Engineer: A phenylalanine on one of the target's strands sits amid a cluster of binder side chains. The target is a Bacteroidales 3-hydroxymyristoyl/3-hydroxydecanoyl-(acyl carrier protein) dehydratase, with this sequence: MNPYISHFQYPVYSGDSVLELIPQREPMVMVDKFFGIDDRDSFSGLTVTEGNLFCCNGILTEEGVIEHFAQSAAARIGFLFVQNNETVPVGFIGAVSKFSIHAYPRVGNELLTVVSIIQEVENITLAGVKSWVEDELIAEGELKIYLNK

The starting minibinder, 92 residues long, is: MSLYEKIVEDAREIVKEIIDKGEDKEEVAKKLLESAKRIAKKYLEGFDPTLALIQVLNVVYQEAEKEAKRLGKEDVIEEFKKELQRYFREGR

Analyst: That is the target's F92, surrounded by the binder's L3, Y4, I7, L44, F47 and Q55. The binder's third helix runs past target I66, E67 and the P23–M28 loop, and its fourth meets target L53, F54 and C56. All structures and binding outcomes here are computed predictions, not measurements.

Engineer: How would T50L+N58D change the binder's engagement with the target?

Analyst: It strengthens predicted engagement and becomes the running best. On the third helix, L50 keeps threonine's contact with target E63 and reaches I66. D58 retains Q24 and the hydrogen bond to R25's backbone, adding M28. The binder's L51 also gains target E67 and A70. Fuller packing probably helps, though neither mutation is isolated.

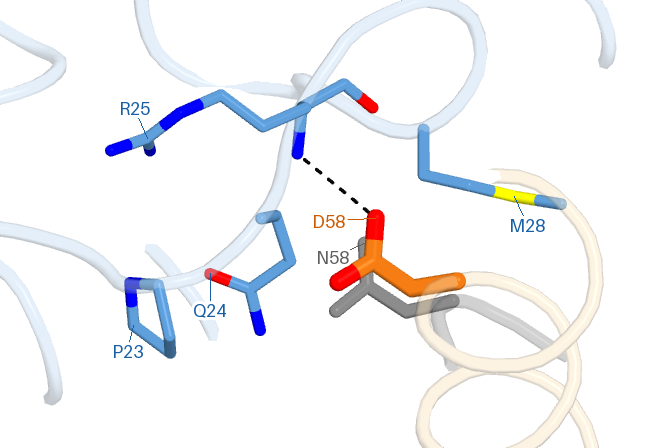
N58D beside target P23, Q24, R25 and M28, with the old side chain gray, the new one orange and target residues blue. Here and below, any dashes link polar atoms that lie close in one sampled model; some don't hold up in repeat predictions, and the text doesn't count them.

Engineer: Is L44P+F47Y expected to be affinity-enhancing or affinity-reducing?

Analyst: Expected to be neither, so the running best stands. Both loop positions leave target F92, as do the binder's L3, Y4 and I7. Y47 keeps Y146 and trades G94 for I93. New contacts with target G91 may compensate, but the steady result is hard to explain.

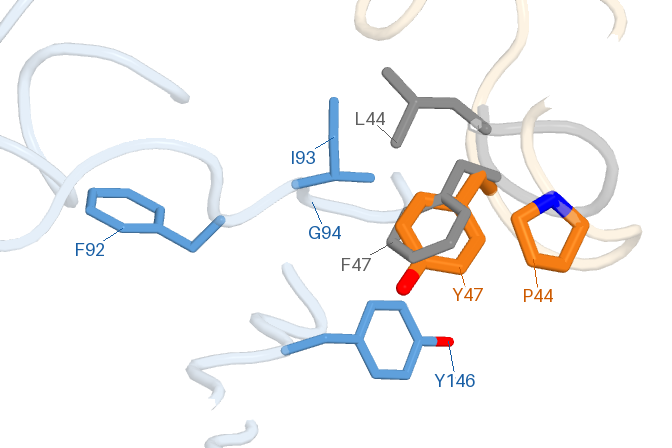
L44P+F47Y with target F92, I93, G94 and Y146.

Engineer: Does L44E+F88Y reduce affinity?

Analyst: Yes, predicted affinity decreases. E44 loses target F92, while Y88, on the fourth helix, still lies against L53 and F54. The previous variant tolerates losing F92, so the added charge or hydroxyl may be the cost.

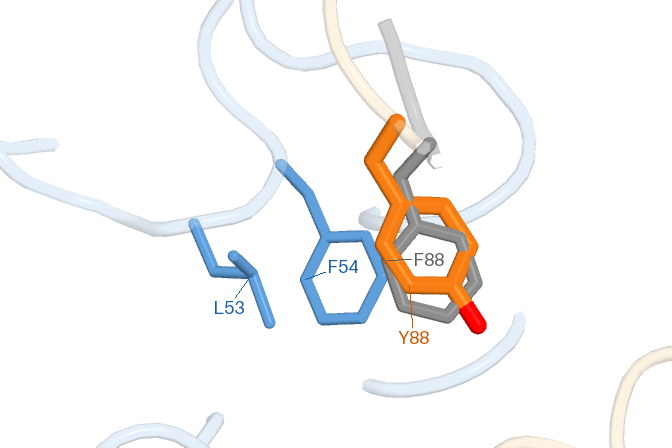
F88Y beside target L53 and F54.

Engineer: What is the expected effect of Y4E+G46S on binding?

Analyst: Expected to diminish it. On the first helix, E4 keeps target V90 but loses F92, and loop residue S46 gives up glycine's faint touch on G94. A carboxylate plausibly suits this nonpolar patch less than a ring does.

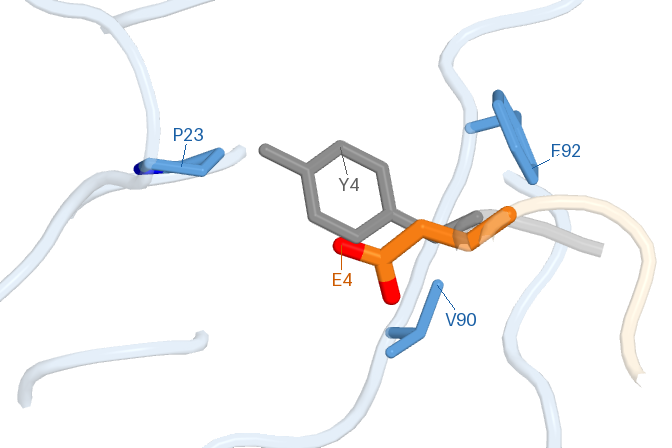
Y4E with target P23, V90 and F92.

Engineer: How would I54V+Q62E change engagement?

Analyst: It weakens sharply in the prediction. Both sit on the third helix. The shorter V54 keeps target E67 but misses F54, and E62 loses R25 despite their opposite charges. The binder's L51 also slips off E67 and A70, suggesting that the helix sits differently.

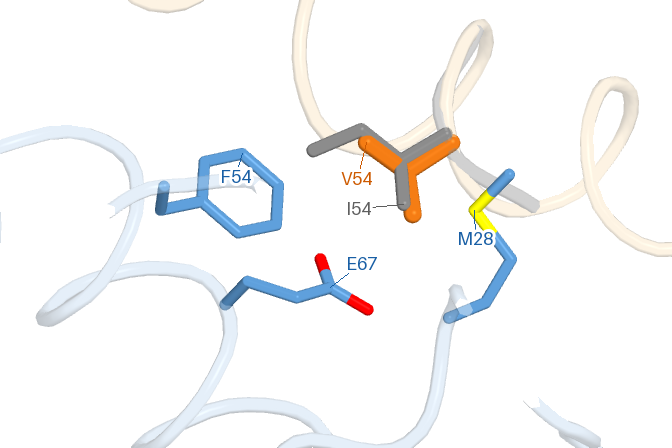
I54V with target M28, F54 and E67.

Engineer: Should L51F+D58F enhance or reduce affinity?

Analyst: A large reduction is expected. F51 keeps target I66 and I93 but exchanges E67 and A70 for V96. F58 adds P23 yet cannot make aspartate's hydrogen bond to R25, and the binder's Q62 loses R25 too. The rings may be too bulky here.

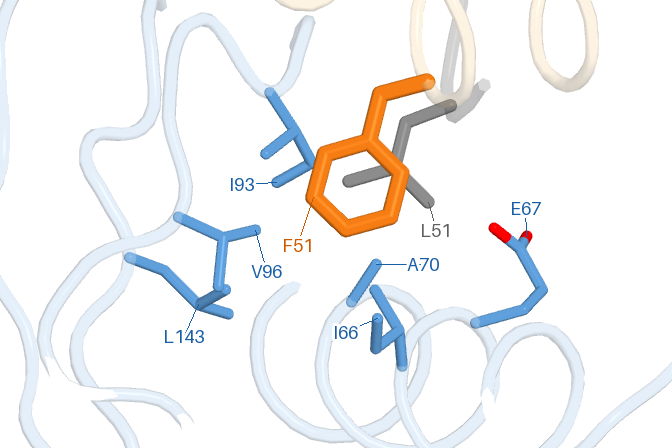
L51F with target I66, E67, A70, I93, V96 and L143.

Engineer: Does Q62M+Q85K reduce affinity?

Analyst: Yes, modelled affinity falls steeply. M62 loses target R25, while K85, on the fourth helix, touches L53 as glutamine does. Methionine lacks glutamine's polar tip, which may matter beside that loop, but lysine's share is unknown.

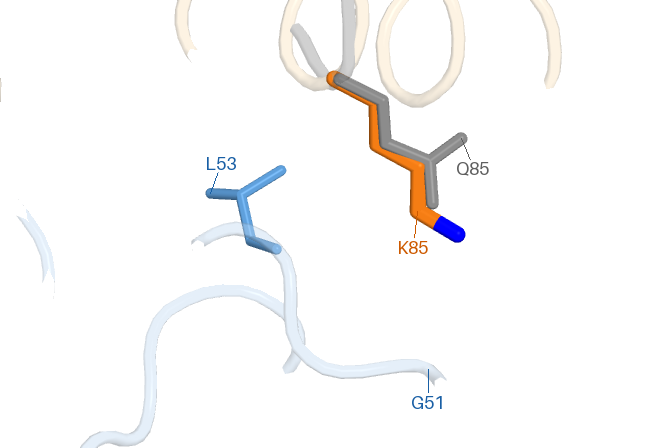
Q85K beside target G51 and L53.

Engineer: What should L50Y+L51I do to binding?

Analyst: It is expected to diminish binding. Y50 keeps only target E63. I51 keeps I93 and gains V96 but leaves E67 and A70, and neither position reaches I66 now. Leucine's shape seems to matter, beyond being hydrophobic.

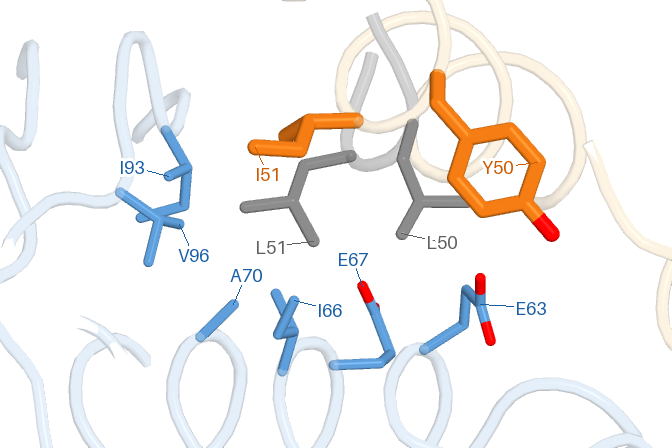
L50Y+L51I with target E63, I66, E67, A70, I93 and V96.

Engineer: How would L50I+I54E change engagement?

Analyst: Predicted engagement is much weaker. I50 keeps target E63 but loses I66. E54 preserves isoleucine's contacts with F54 and E67, but puts a negative charge near E67, where repulsion is likely.

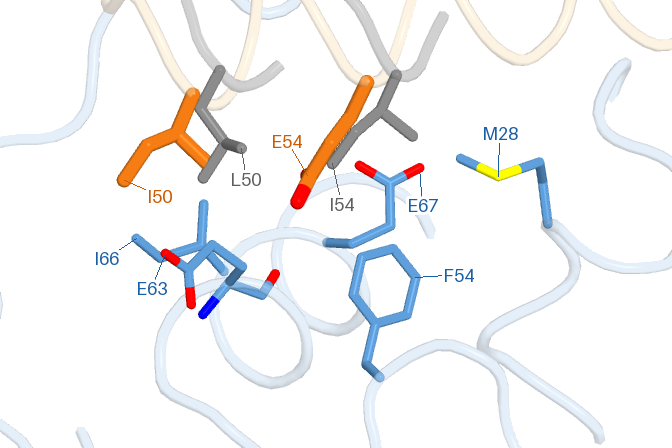
L50I+I54E with target M28, F54, E63, I66 and E67.

Engineer: Is D58Q+Q62S expected to enhance or reduce affinity?

Analyst: To reduce it. Q58 still touches target Q24 and bonds to R25's backbone, but loses M28. The short S62 makes no lasting contact. Every replacement of Q62 so far gives up R25, which suggests glutamine fits particularly well.

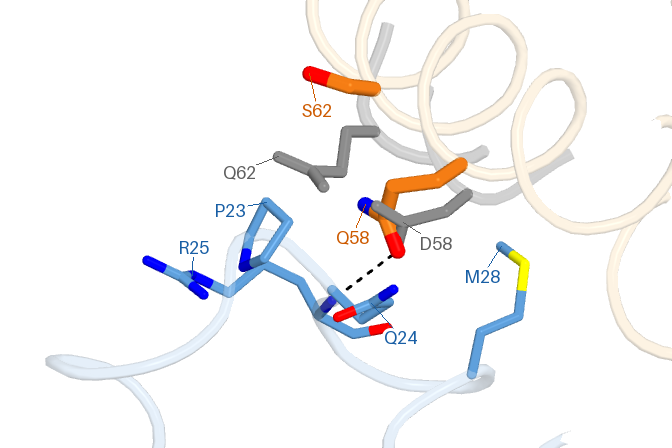
D58Q+Q62S with target P23, Q24, R25 and M28.

Engineer: Does I19V+Q55L reduce affinity?

Analyst: No, predicted affinity increases, and this variant becomes the running best. On the third helix, L55 gives up glutamine's hydrogen bond to target G91 and offers F92 a nonpolar partner. The binder's D48 gains contact with I93, while its Y4 and I7 leave F92. Position 19, on the first helix, has no stable target contact either way, so L55 is the likelier contributor, though it is not isolated.

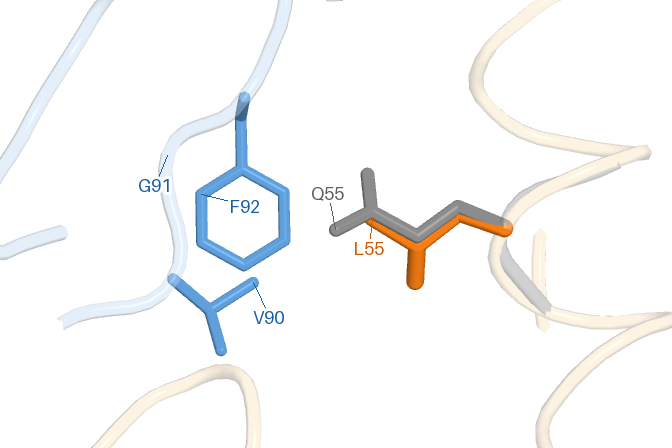
Q55L beside target V90, G91 and F92.

Engineer: What is the expected effect of I54S+R89L?

Analyst: Essentially none on binding, so it is not carried forward. S54 replaces packing against target F54 and E67 with a hydrogen bond to E67, which may offset the loss. L89, on the fourth helix, touches C56 as arginine does.

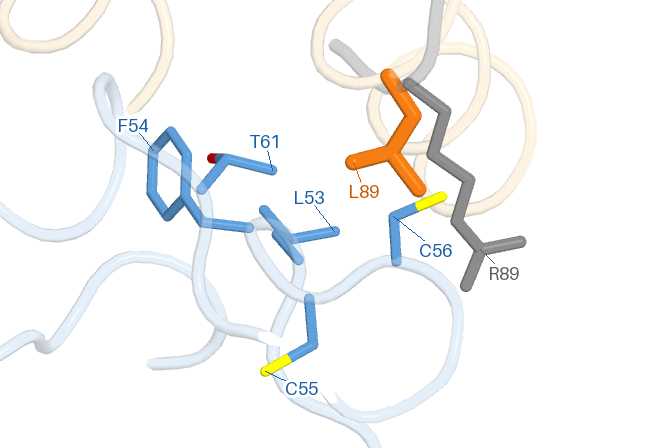
R89L with target L53, F54, C55, C56 and T61.

Engineer: How would L3W+Q85H change engagement?

Analyst: It weakens predicted engagement. W3, on the first helix, spreads from target F92 onto G91 and I93. H85 turns a marginal contact with L53 into packing and bonds to C55's backbone. However, the binder's L44 and F47 lose F92, so tryptophan may be crowding out its neighbours.

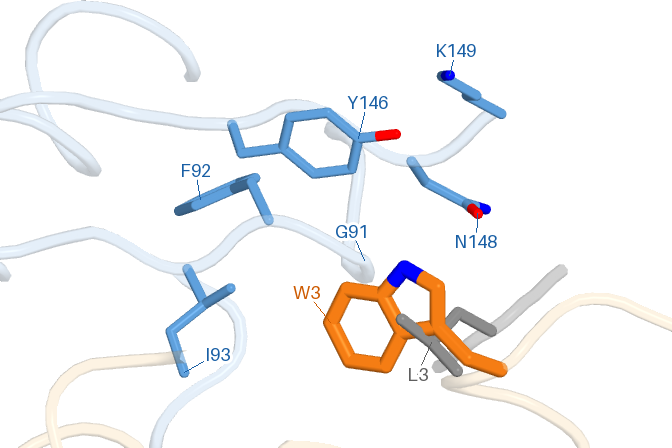
L3W with target G91, F92, I93, Y146, N148 and K149.

Engineer: Should D58E+F88Y enhance or reduce affinity?

Analyst: It is expected to reduce it greatly. E58 keeps aspartate's contacts with target Q24, R25 and M28, while Y88 holds F54 but loses L53. Such small contact changes do not explain so large a drop.

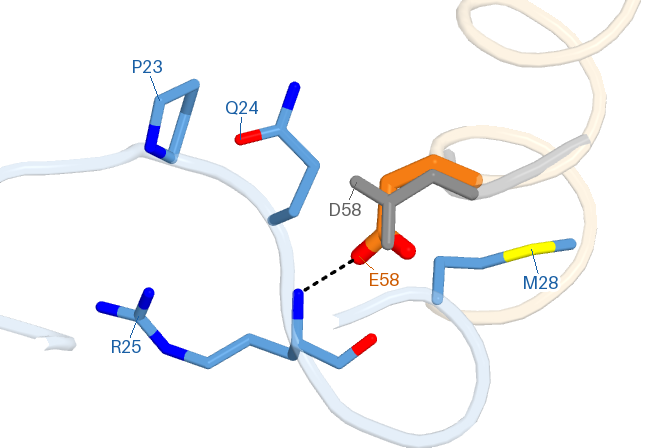
D58E beside target P23, Q24, R25 and M28.

Engineer: Does L44P+L55R reduce affinity?

Analyst: Yes, computed affinity drops heavily. P44 leaves target F92, as do the binder's L3 and F47. R55 trades leucine's packing on F92 for a bond to its backbone and contact with I93. L44P is tolerated alongside F47Y, so suspicion falls on arginine's charge in this nonpolar cluster.

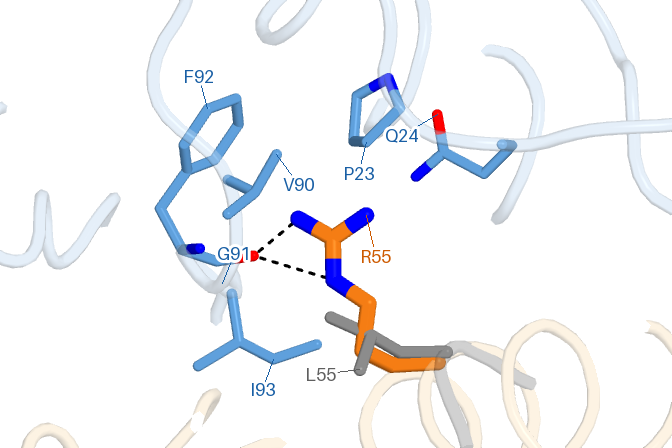
L55R with target P23, Q24, V90, G91, F92 and I93.

Engineer: What should G46V+Y61H do to binding?

Analyst: It is expected to diminish binding severely. V46 only grazes target G94 and Y146, and H61, on the third helix, keeps tyrosine's contact with P27. The binder's L44 loses F92, its F47 loses Y146, and its D48 loses a backbone bond to I93 while gaining one to V96. Replacing flexible glycine may reshape the loop, although histidine could contribute.

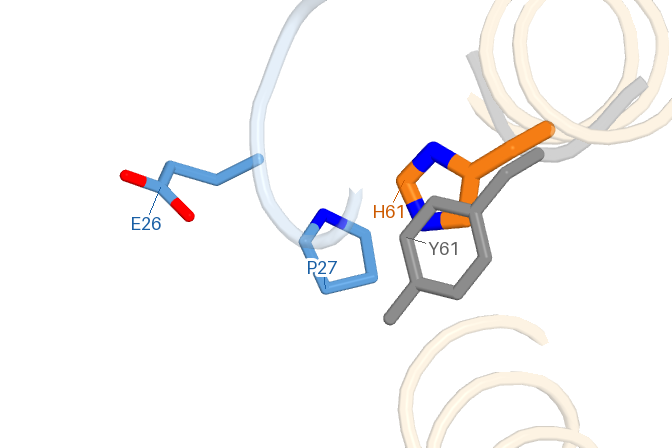
Y61H beside target E26 and P27.

Engineer: Which design is best overall?

Analyst: T50L+N58D+I19V+Q55L, predicted to bind far better than the start, with a confidently modelled interface: MSLYEKIVEDAREIVKEIVDKGEDKEEVAKKLLESAKRIAKKYLEGFDPLLALILVLDVVYQEAEKEAKRLGKEDVIEEFKKELQRYFREGR

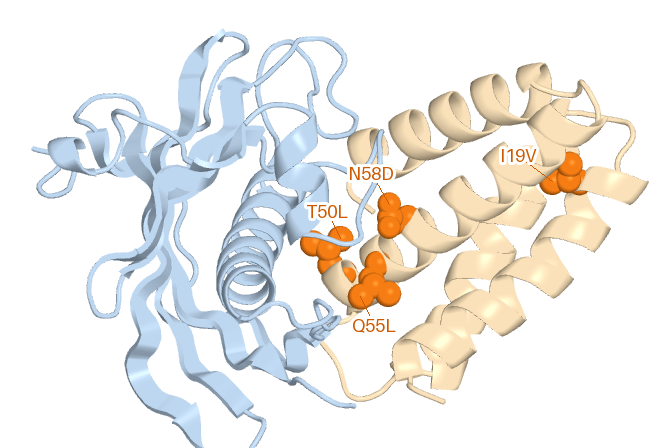
The final complex, with the target pale blue, the binder pale orange and the side chains that differ from the start as orange spheres.

Engineer: What does this target want from a binder?

Analyst: The predictions favor nonpolar side chains around target F92, supplied by the binder's L3, L44, F47 and L55, with D48's backbone bonding to target I93 and G94. They favor leucines at binder positions 50 and 51 against target I66. At the target's R25 loop they favor short, polar D58 and the amide of Q62, with Y61 on P27. Binder F88 covers target L53 and F54. Position 54 accommodates isoleucine, or a serine bonding to target E67 when paired with R89L.

They disfavor negative charge at binder position 54, charge at 4, 44 or 55, bulky rings at 3, 50, 51 or 58, tyrosine at 88, and replacing G46 or Q62. Because the mutations come in pairs, each of these preferences is an inference.